Mutating an antibody Fv against GTP cyclohydrolase 1 feedback regulatory protein

Target, GTP cyclohydrolase 1 feedback regulatory protein: MPYILVKGNLAPFVDNPFWKVSVSGLKSEDITQLERFSCEISNQVTVQYYKHPCVILTALEVLGYQVVASTTAGQNEFLWTMRKEFPEPEPDDGKLV

Starting Fv, numbered sequentially along each chain: VH: DVQLQESGPSLVKPSQTLSLTCSVTGDTSLVTYLSWIRKFPGNRLEYMGYVSDAGYTYYNPSLKSRISITRDTSKNQYYLDLNSVTTEDTATYYCANWNLDYWGQGTLVTVSA VL: DIVLTQSPATLSVTPGNSVSLSCRASQSIEYYLHWYQQKSHESPRLLIKYMSERESGIPSRFSGSGSGTDFTLSINSVETEDFGMYFCQQNKSKPRTFGGGTKLEIK

This is the structural model for those sequences.
């Protein structure tokens, strides 16, 4: 089951960009489905968005991710662990292990 | 550190298909989306589209009926096909990553009879 | 498409002086505006992202500012390696679009 980690600030930064949300673990299909949000891809597993965390968390929930834990990650840094349920593949004789 | 390099013919006749290759070497994990951009004579830049490592594509609506962007992950190569070219498609063609912070050196393609 | 209009088209400056380059968007792009430098026979180089954040390795004499539709790239104490073309680019709306460029040349 894929987990993703979302890190963001709840107090706006002093200057623009006010909001930075980093999401680790996204696949290309997720990034494409969220392409209405401008982002940077710093490596194949980390995407940075420039919107309030609630906007990004809500968009991820529309994709099927659910928050399963939250914690602080530092001063003005909050971490959300999200999980997406995968449908099980339909059985196919000789292809399931 | 990643390197991108465009290759393909420098001269194409009108009505033919312009076909280019972008080869990616080094840290290929920095290129999860591959973009094509062109610069016309007179310094006008146009974003053409992208392909993702999962095969999702985006094409600029101005080119949608003529453009195809594909990839071969086993070779770390990406391809641009632009159909039915005219002299107005003469430009320097670049490949770049999603962030547009890594670019190839560019290749000039001239469309003329 | 969002049109980015850069001015002036050409800017002549003596090294050591400071300059400002303008980029104006046809509609609000908030802070989703990026600046590139392109020297002769080179590919574009990202300088400033998201209006004001310098890319890693970019000298502190480069800075960006703006609001919504009006954006400025400032170069304090221009150096000889700074001459070339400068483009703005937006990624607020698809397609991504570029400005027409400003040529920075030696006076």
């Amino acid at each position: 089951m894929p987990y993703i980690l979302v890190k963001g600030n709840l107090a706006p930064f002093v200057d623009n960009p006010f909001w930075k949300v980093s999401v680790s673990g996204l696949k290309s299909e997720d990034i494409t489905q969220l392409e209405r949000f401008s982002c940077e891809i710093s490596n194949q597993v980390t995407v940075q968005y420039y919107k309030h965390p609630c906007v990004i968390l809500t968009a991820l929930e529309v994709l099927g991710y659910q928050v399963v834990a939250s914690t602080t990650a530092g001063q003005n840094e909050f971490l959300w662990t999200m999980r997406k349920e995968f449908p099980e593949p339909e059985p196919d004789d000789g292809k399931l292990v | 550190d990643v390197q991108l390099q465009e290759s393909g013919p420098s001269l194409v006749k009108p009505s033919q298909t312009l076909s280019l290759t972008c080869s990616v070497t080094g840290d290929t994990s920095l290129v999860t989306y591959l973009s094509w951009i062109r610069k016309f004579p007179g310094n006008r830049l146009e974003y053409m589209g992208y392909v993702s490592d999962a095969g999702y594509t985006y094409y600029n609506p101005s080119l949608k009926s003529r453009i195809s962007i594909t990839r071969d992950t086993s070779k770390n190569q990406y391809y641009l096909d632009l159909n039915s070219v005219t002299t107005e498609d003469t430009a320097t063609y670049y490949c770049a990553n999603w962030n547009l912070d890594y670019w190839g050196q560019g290749t000039l393609v001239t469309v003329s009879a | 498409d969002i049109v980015l209009t850069q001015s002036p088209a050409t800017l002549s400056v003596t090294p050591g002086n400071s300059v400002s380059l303008s980029c104006r968007a046809s509609q609000s792009i908030e802070y989703y505006l990026h600046w590139y430098q392109q020297k002769s026979h080179e590919s574009p180089r990202l300088l400033i992202k998201y209006m004001s954040e310098r890319e890693s390795g970019i000298p502190s004499r480069f800075s960006g500012s703006g609001s919504g539709t009006d954006f400025t790239l400032s170069i304090n104490s221009v150096e000889t390696e700074d001459f070339g073309m400068y483009f703005c680019q937006q990624n607020k709306s698809k397609p991504r679009t570029f400005g027409g460029g400003t040529k920075l040349e030696i006076k």

All structures and outcomes here are computed predictions, with nothing measured in a lab.

1. This mutant combines VH Ser29Asn, VL Tyr50Arg and VL Asn91Gly (residues without VH or VL belong to the target). VH Ser29 rests on Gln44, VL Tyr50 lies against Glu40 and Tyr50, and VL Tyr50 and VL Asn91 make backbone hydrogen bonds with Cys39 and Ser38, respectively. Predicted binding falls far behind the starting design, which remains the current lead. No reliable pose emerges, so the cause is unclear.

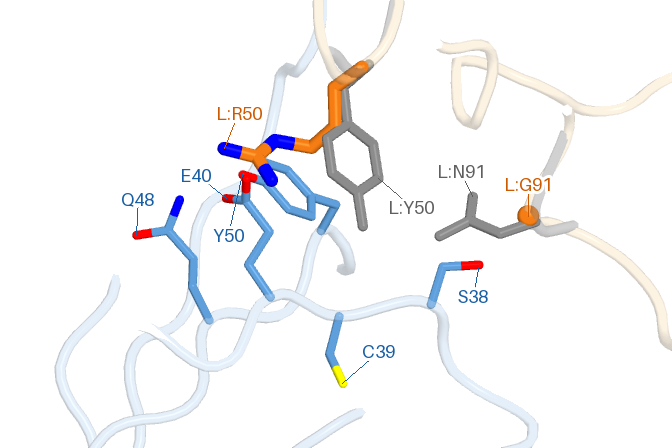
VL Tyr50Arg and VL Asn91Gly overlaid on the earlier pose near Ser38, Cys39, Glu40 and Tyr50, with old side chains gray, new ones orange and target residues blue. The close-ups each come from a single predicted structure, whose polar contacts are dashed; only those that persist from model to model count as bonds in the text.

2. Next come VH Ser29Val, VH Tyr33Trp and VH Asn99Tyr. VH Ser29 touches Gln44, while VH Tyr33 contacts Ile31 and Ile41 and hydrogen-bonds to Ser28 and Thr32. VH Asn99 meets Glu40 and bonds to the Ile41 backbone. Computed affinity stands far below the current lead's. Again the complex cannot be placed with confidence, though the larger rings may crowd the area around Ile41.

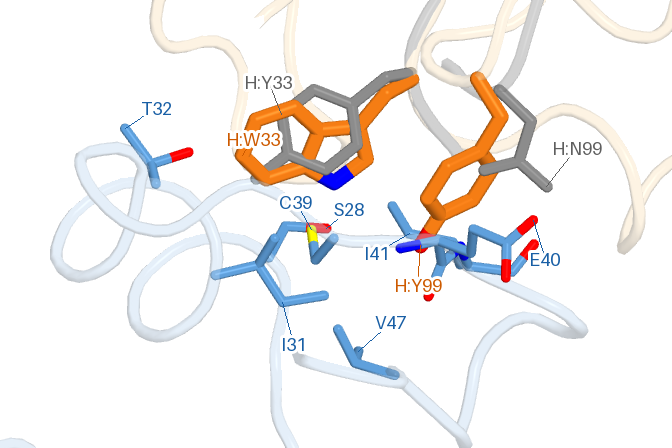
VH Tyr33Trp and VH Asn99Tyr overlaid on the earlier pose near Ile31, Thr32, Glu40 and Ile41.

3. VH Tyr33Phe removes the CDR-H1 hydroxyl that bonds to Ser28 and Thr32 on a target helix. It makes the Fv stickier in the prediction and becomes the current lead. The ring nestles against Ser28, Ile31, Thr32 and Ile41, while VH Tyr50 and VH Trp98 gain packing against Glu35. This partly greasy pocket probably rewards a snug nonpolar ring more than those hydrogen bonds.

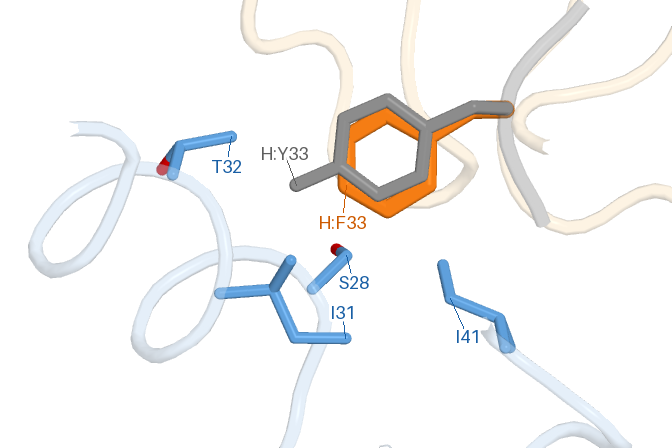
VH Tyr33Phe beside Ser28, Ile31, Thr32 and Ile41.

4. VH Thr57Val changes a CDR-H2 residue with no lasting target contact. The expected consequence for complex formation is essentially none, so the current lead stays. Valine also stays clear of the target, which likely explains why.

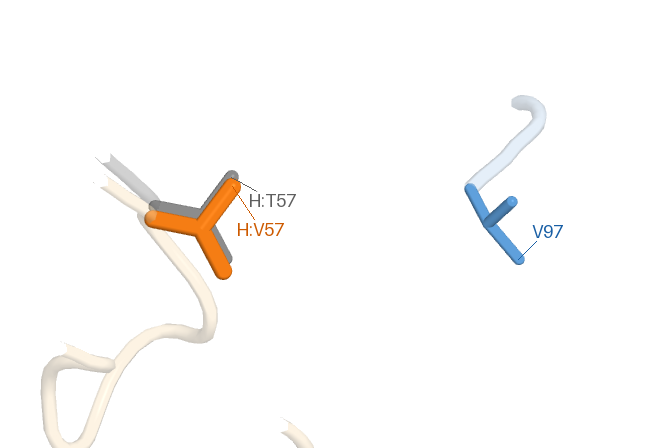
VH Thr57Val with the target's Val97.

5. VH Phe33Leu replaces the ring lying against Ser28, Ile31, Thr32 and Ile41. It weakens predicted binding and is dropped. Leucine only grazes Ile31, Thr32 and Ile41, suggesting that the pocket needs the ring's size and shape as well as its hydrophobicity.

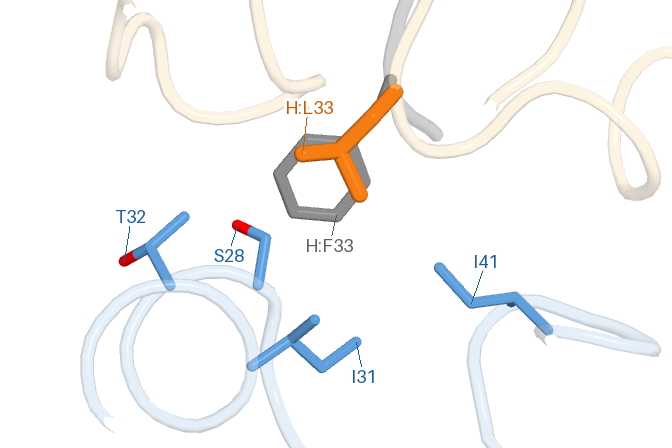
VH Phe33Leu beside Ser28, Ile31, Thr32 and Ile41.

6. This mutant carries VH Tyr56Asn, VH Asp101Asn and VL Tyr32Phe. VH Tyr56 touches Thr32, VH Asp101 has no stable contact, and VL Tyr32 lies against Ser38 and Tyr50, bonding to the latter's backbone. The set is a predicted improvement and becomes the current lead. VH Asn56 and VL Phe32 keep the packing, but that hydrogen bond goes, as does one from VL Ser52 to Asn16. The contacts don't explain the gain, and no single mutation can claim it.

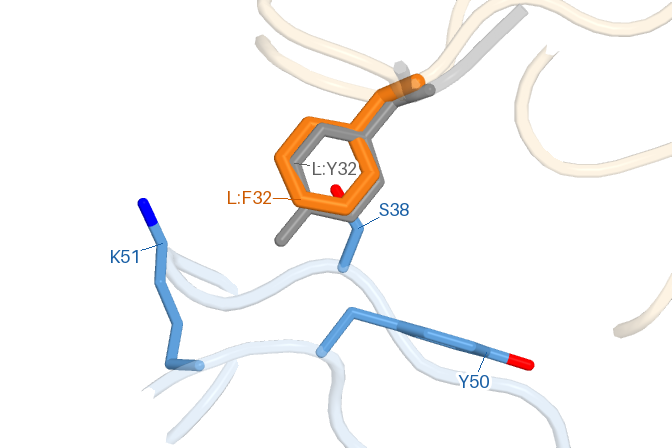
VL Tyr32Phe beside Ser38, Tyr50 and Lys51.

7. Here the mutations are VL Tyr31Thr, VL Lys92Thr and VL Lys94His. VL Tyr31 touches Asn16, VL Lys92 sits near the like-charged Lys51, and VL Lys94 forms a salt bridge with Glu35. Modelled binding resembles that of the current lead, which stays. VL Thr31 still meets Asn16, VL Thr92 brushes Arg36 and Ser38, and VL His94 hydrogen-bonds to Glu35. Relief of the repulsion may offset the lost salt bridge.

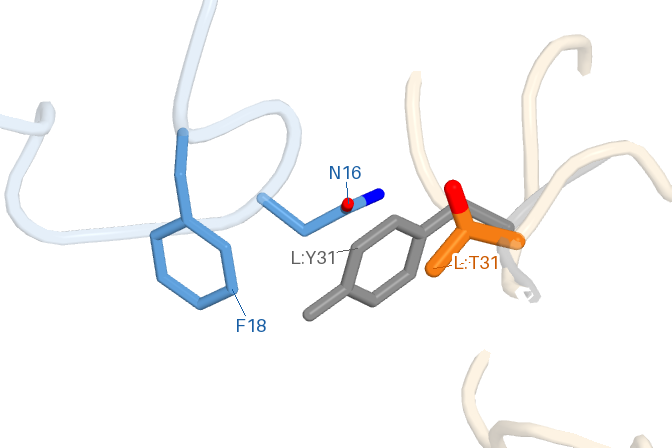
VL Tyr31Thr beside Asn16 and Phe18.

8. VH Phe33Trp comes with VL Tyr31Pro and VL Phe32Tyr. The old residues contact the Ile31/Ile41 pocket, Asn16 and the Ser38/Tyr50 patch, respectively. Predicted affinity ends up far below the current lead's. VH Trp33 misses Thr32, VH Tyr50 and VH Trp98 lose packing on Glu35, VL Pro31 meets Phe18 instead of Asn16, and VL Tyr32 regains its backbone bond. An oversized tryptophan may displace its neighbors, although proline could also distort CDR-L1.

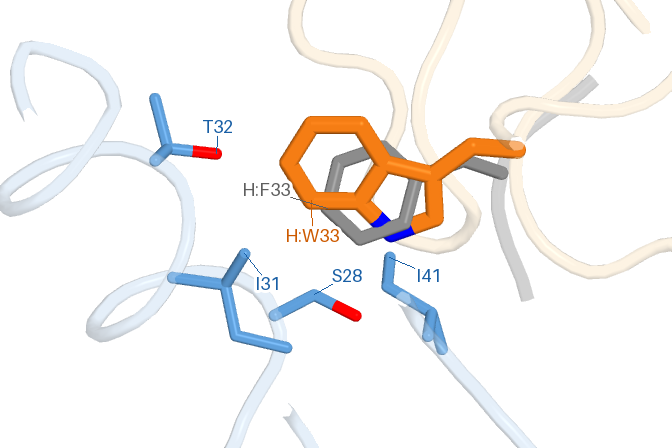
VH Phe33Trp beside Ser28, Ile31, Thr32 and Ile41.

9. This mutant has VH Tyr102Phe, VL Tyr50Phe and VL Lys94Arg. VH Tyr102 makes no regular contact, VL Tyr50 touches Tyr50 and bonds to the Cys39 backbone, and VL Lys94 pairs with Glu35. The Fv is computed to be about as sticky as before, and the current lead holds. VL Phe50 trades the hydrogen bond for packing on Cys39 and Glu40, while VL Arg94 keeps the salt bridge. These conservative swaps apparently preserve what matters.

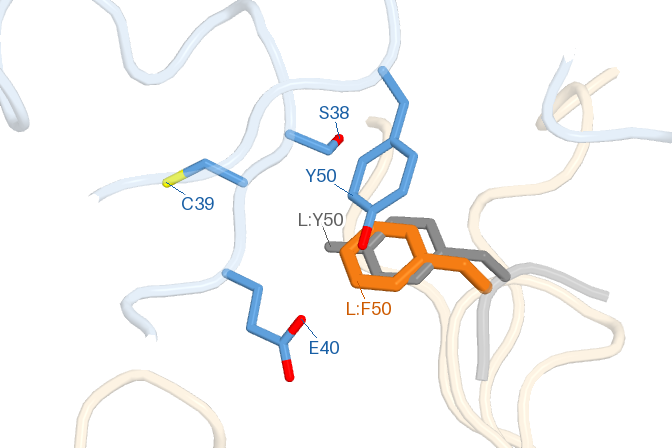
VL Tyr50Phe beside Ser38, Cys39, Glu40 and Tyr50.

10. VH Leu30Ile alters a CDR-H1 residue that doesn't consistently reach the target. It makes no real difference to predicted complex formation and is not kept. Isoleucine doesn't engage either, and a regained bond from VL Ser52 to the Asn16 backbone seems to add little.

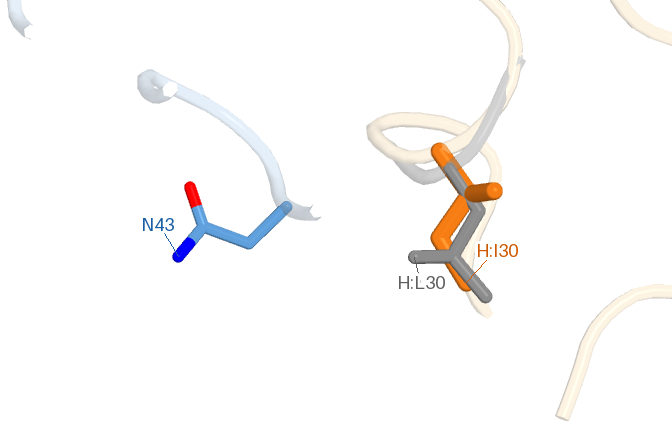
VH Leu30Ile with the target's Asn43.

11. VH Phe33Trp returns alongside VH Tyr50Ile and VL Phe32Asp. VH Phe33 fills its pocket, VH Tyr50 touches Thr32 and hydrogen-bonds to Glu35, and VL Phe32 covers Ser38 and Tyr50. The combination greatly weakens modelled binding and is discarded. VH Trp33 again misses Thr32, VH Ile50 falls out of contact, and VL Asp32 only hydrogen-bonds to Ser38. Lost aromatic packing is a likely cause, but the blame can't be divided.

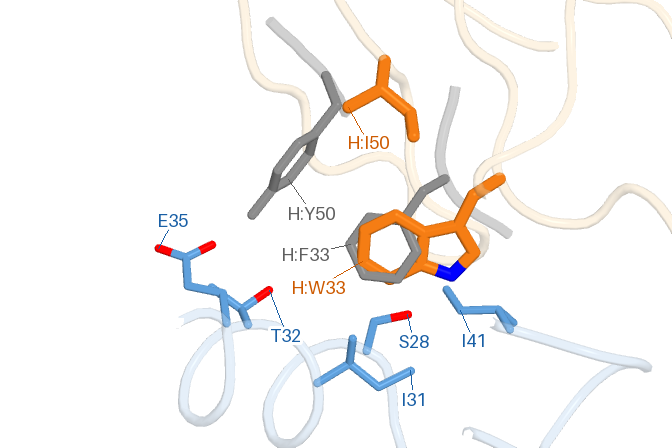
VH Phe33Trp and VH Tyr50Ile near Ile31, Thr32, Glu35 and Ile41.

12. Next are VH Thr32Ile, VH Trp98Tyr and VL Asn91Ser. VH Thr32 skims Ile41, and VL Asn91 makes a backbone bond with Ser38. VH Trp98, in CDR-H3, contacts Ile31, Glu35, Cys39 and Ile41 and bonds to the Cys39 backbone. Together they are predicted to be neutral, so the current lead stays. VH Ile32 reaches Gln44 and VL Ser91 adds a bond to Ser38. VH Tyr98 gives up Ile31 and the Cys39 bond but hydrogen-bonds to Glu35, plausibly an even trade.

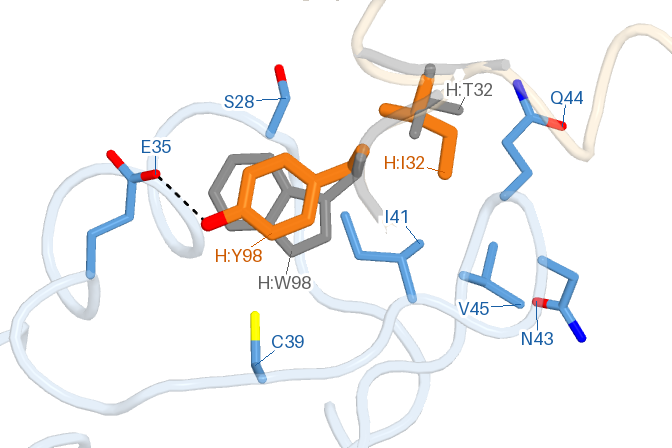
VH Trp98Tyr and VH Thr32Ile near Glu35, Cys39, Ile41 and Gln44.

13. This mutant combines VH Ser52Gly, VL Tyr50His and VL Lys94Arg. VH Ser52 brushes Ser28, VL Tyr50 engages Cys39 and Tyr50, and VL Lys94 pairs with Glu35. Expected binding roughly matches the current lead, which is retained. VL His50 keeps only Tyr50, and VL Arg94 preserves the salt bridge. New hydrogen bonds from VH Tyr50 to Thr32 and VH Asn56 to Ser28 may balance the losses, which include some packing on Thr32.

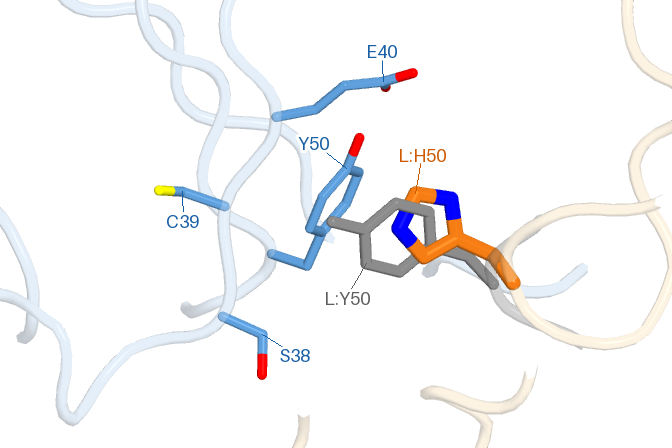
VL Tyr50His beside Ser38, Cys39, Glu40 and Tyr50.

14. VH Ser52Thr and VH Asp53Asn join VL Phe32Leu. VH Ser52 lightly touches Ser28, VH Asp53 hydrogen-bonds to it, and VL Phe32 rests on Ser38 and Tyr50. Computed affinity sits below the current lead's. VH Thr52 and VH Asn53 only graze the helix, and VL Leu32 no longer reaches Tyr50. Losing either the Ser28 bond or the ring contact could account for the drop.

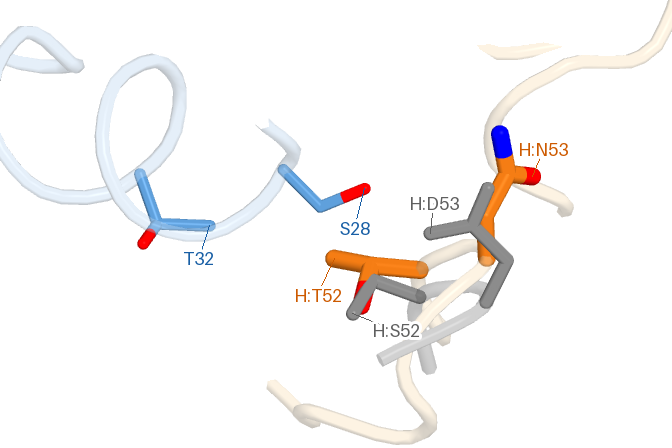
VH Asp53Asn and VH Ser52Thr beside Ser28 and Thr32.

15. Here we have VH Asn99Phe, VH Tyr102Leu and VL Tyr31Phe. VH Asn99 meets Glu40 and bonds to the Ile41 backbone, VH Tyr102 has no steady partner, and VL Tyr31 touches Asn16. The Fv is predicted to be far less sticky than the current lead, and no trustworthy pose results. As in mutant 2, a ring replaces VH Asn99, hinting that this strand edge needs a small polar partner, though neither mutant isolates that change.

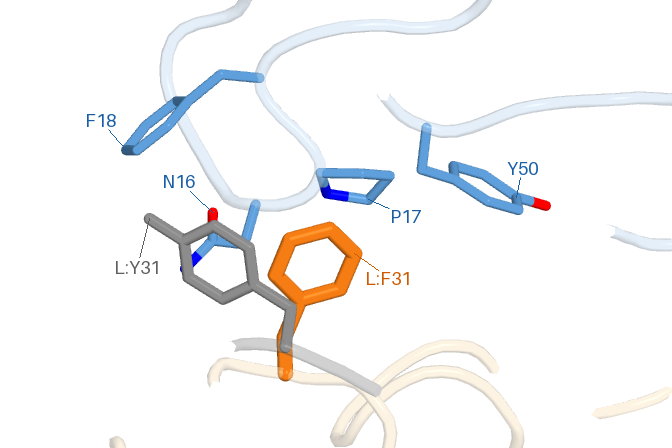
VL Tyr31Phe near Asn16, Pro17, Phe18 and Tyr50.

16. This mutant brings together VH Leu30Arg, VH Trp98Tyr and VL Tyr50Lys. VH Leu30 has no stable contact, VH Trp98 spans Ile31, Glu35, Cys39 and Ile41, and VL Tyr50 engages Cys39 and Tyr50. The predicted result is a gain in complex formation, making this the current lead. VH Arg30 brushes Gln44, VH Tyr98 bonds to Glu35, and VL Lys50 forms a salt bridge with Glu40 while bonding to and packing against Tyr50. That charge pair is a plausible contributor, but it is not isolated, and arginine there accompanied a large loss in mutant 1.

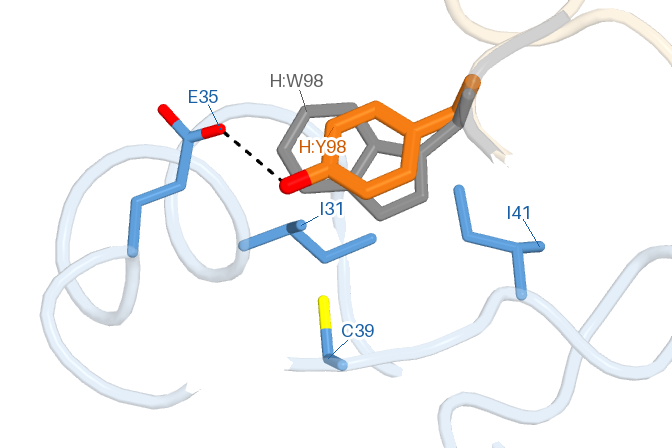
VH Trp98Tyr beside Ile31, Glu35, Cys39 and Ile41.

17. VH Thr32Ser comes with VL Phe32Met and VL Lys50Asp. VH Thr32 skims Ile41, VL Phe32 covers Ser38 and Tyr50, and VL Lys50 engages Glu40 and Tyr50. The set sharply weakens predicted binding and is dropped. VL Asp50 still holds Tyr50 but puts a negative charge beside Glu40, VL Met32 loses Ser38, and VH Ser32 merely grazes Ser28. Turning attraction into repulsion is the likeliest cause, though the others may contribute.

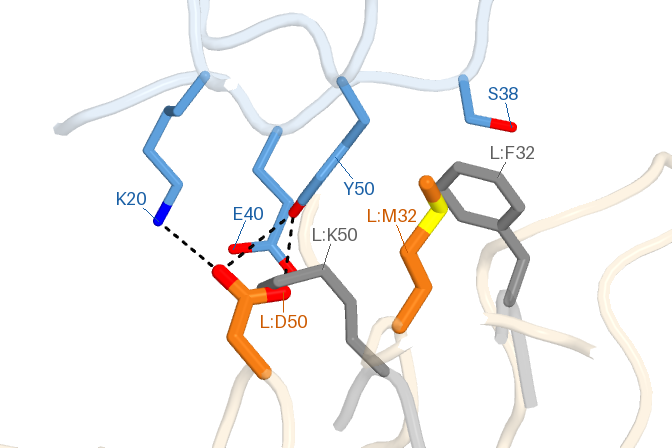
VL Lys50Asp and VL Phe32Met near Ser38, Glu40 and Tyr50.

The best design is mutant 16, predicted to bind far better than the start. It carries VH Leu30Arg, VH Tyr33Phe, VH Tyr56Asn, VH Trp98Tyr, VH Asp101Asn, VL Tyr32Phe and VL Tyr50Lys.

Final Fv: VH: DVQLQESGPSLVKPSQTLSLTCSVTGDTSRVTFLSWIRKFPGNRLEYMGYVSDAGNTYYNPSLKSRISITRDTSKNQYYLDLNSVTTEDTATYYCANYNLNYWGQGTLVTVSA VL: DIVLTQSPATLSVTPGNSVSLSCRASQSIEYFLHWYQQKSHESPRLLIKKMSERESGIPSRFSGSGSGTDFTLSINSVETEDFGMYFCQQNKSKPRTFGGGTKLEIK

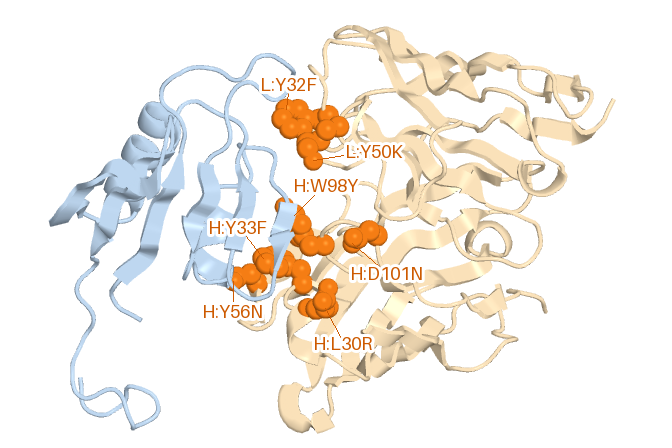
The whole final complex, target pale blue and binder pale orange, with side chains that differ from the start as orange spheres.

The predictions most clearly favor phenylalanine at VH 33, filling the Ile31/Ile41 pocket better than tyrosine or leucine. The remaining preferences are less certain because they come from combined mutations. They favor phenylalanine at VL 32 against Ser38 and Tyr50, and tyrosine at VH 50 and tyrosine or tryptophan at VH 98 around Glu35. The acidic residues seem to suit positive partners, with lysine at VL 50 beside VL Lys49 for Glu40, and lysine or arginine at VL 94 for Glu35. VH Asp53 and VH Asn99 look worth keeping for their hydrogen bonds to Ser28 and the Ile41 backbone.

The predictions argue against tryptophan at VH 33, rings at VH 99, nonaromatic residues at VL 32 and an acid facing Glu40. Conservative swaps at positions out of contact, such as VH 57, offer little.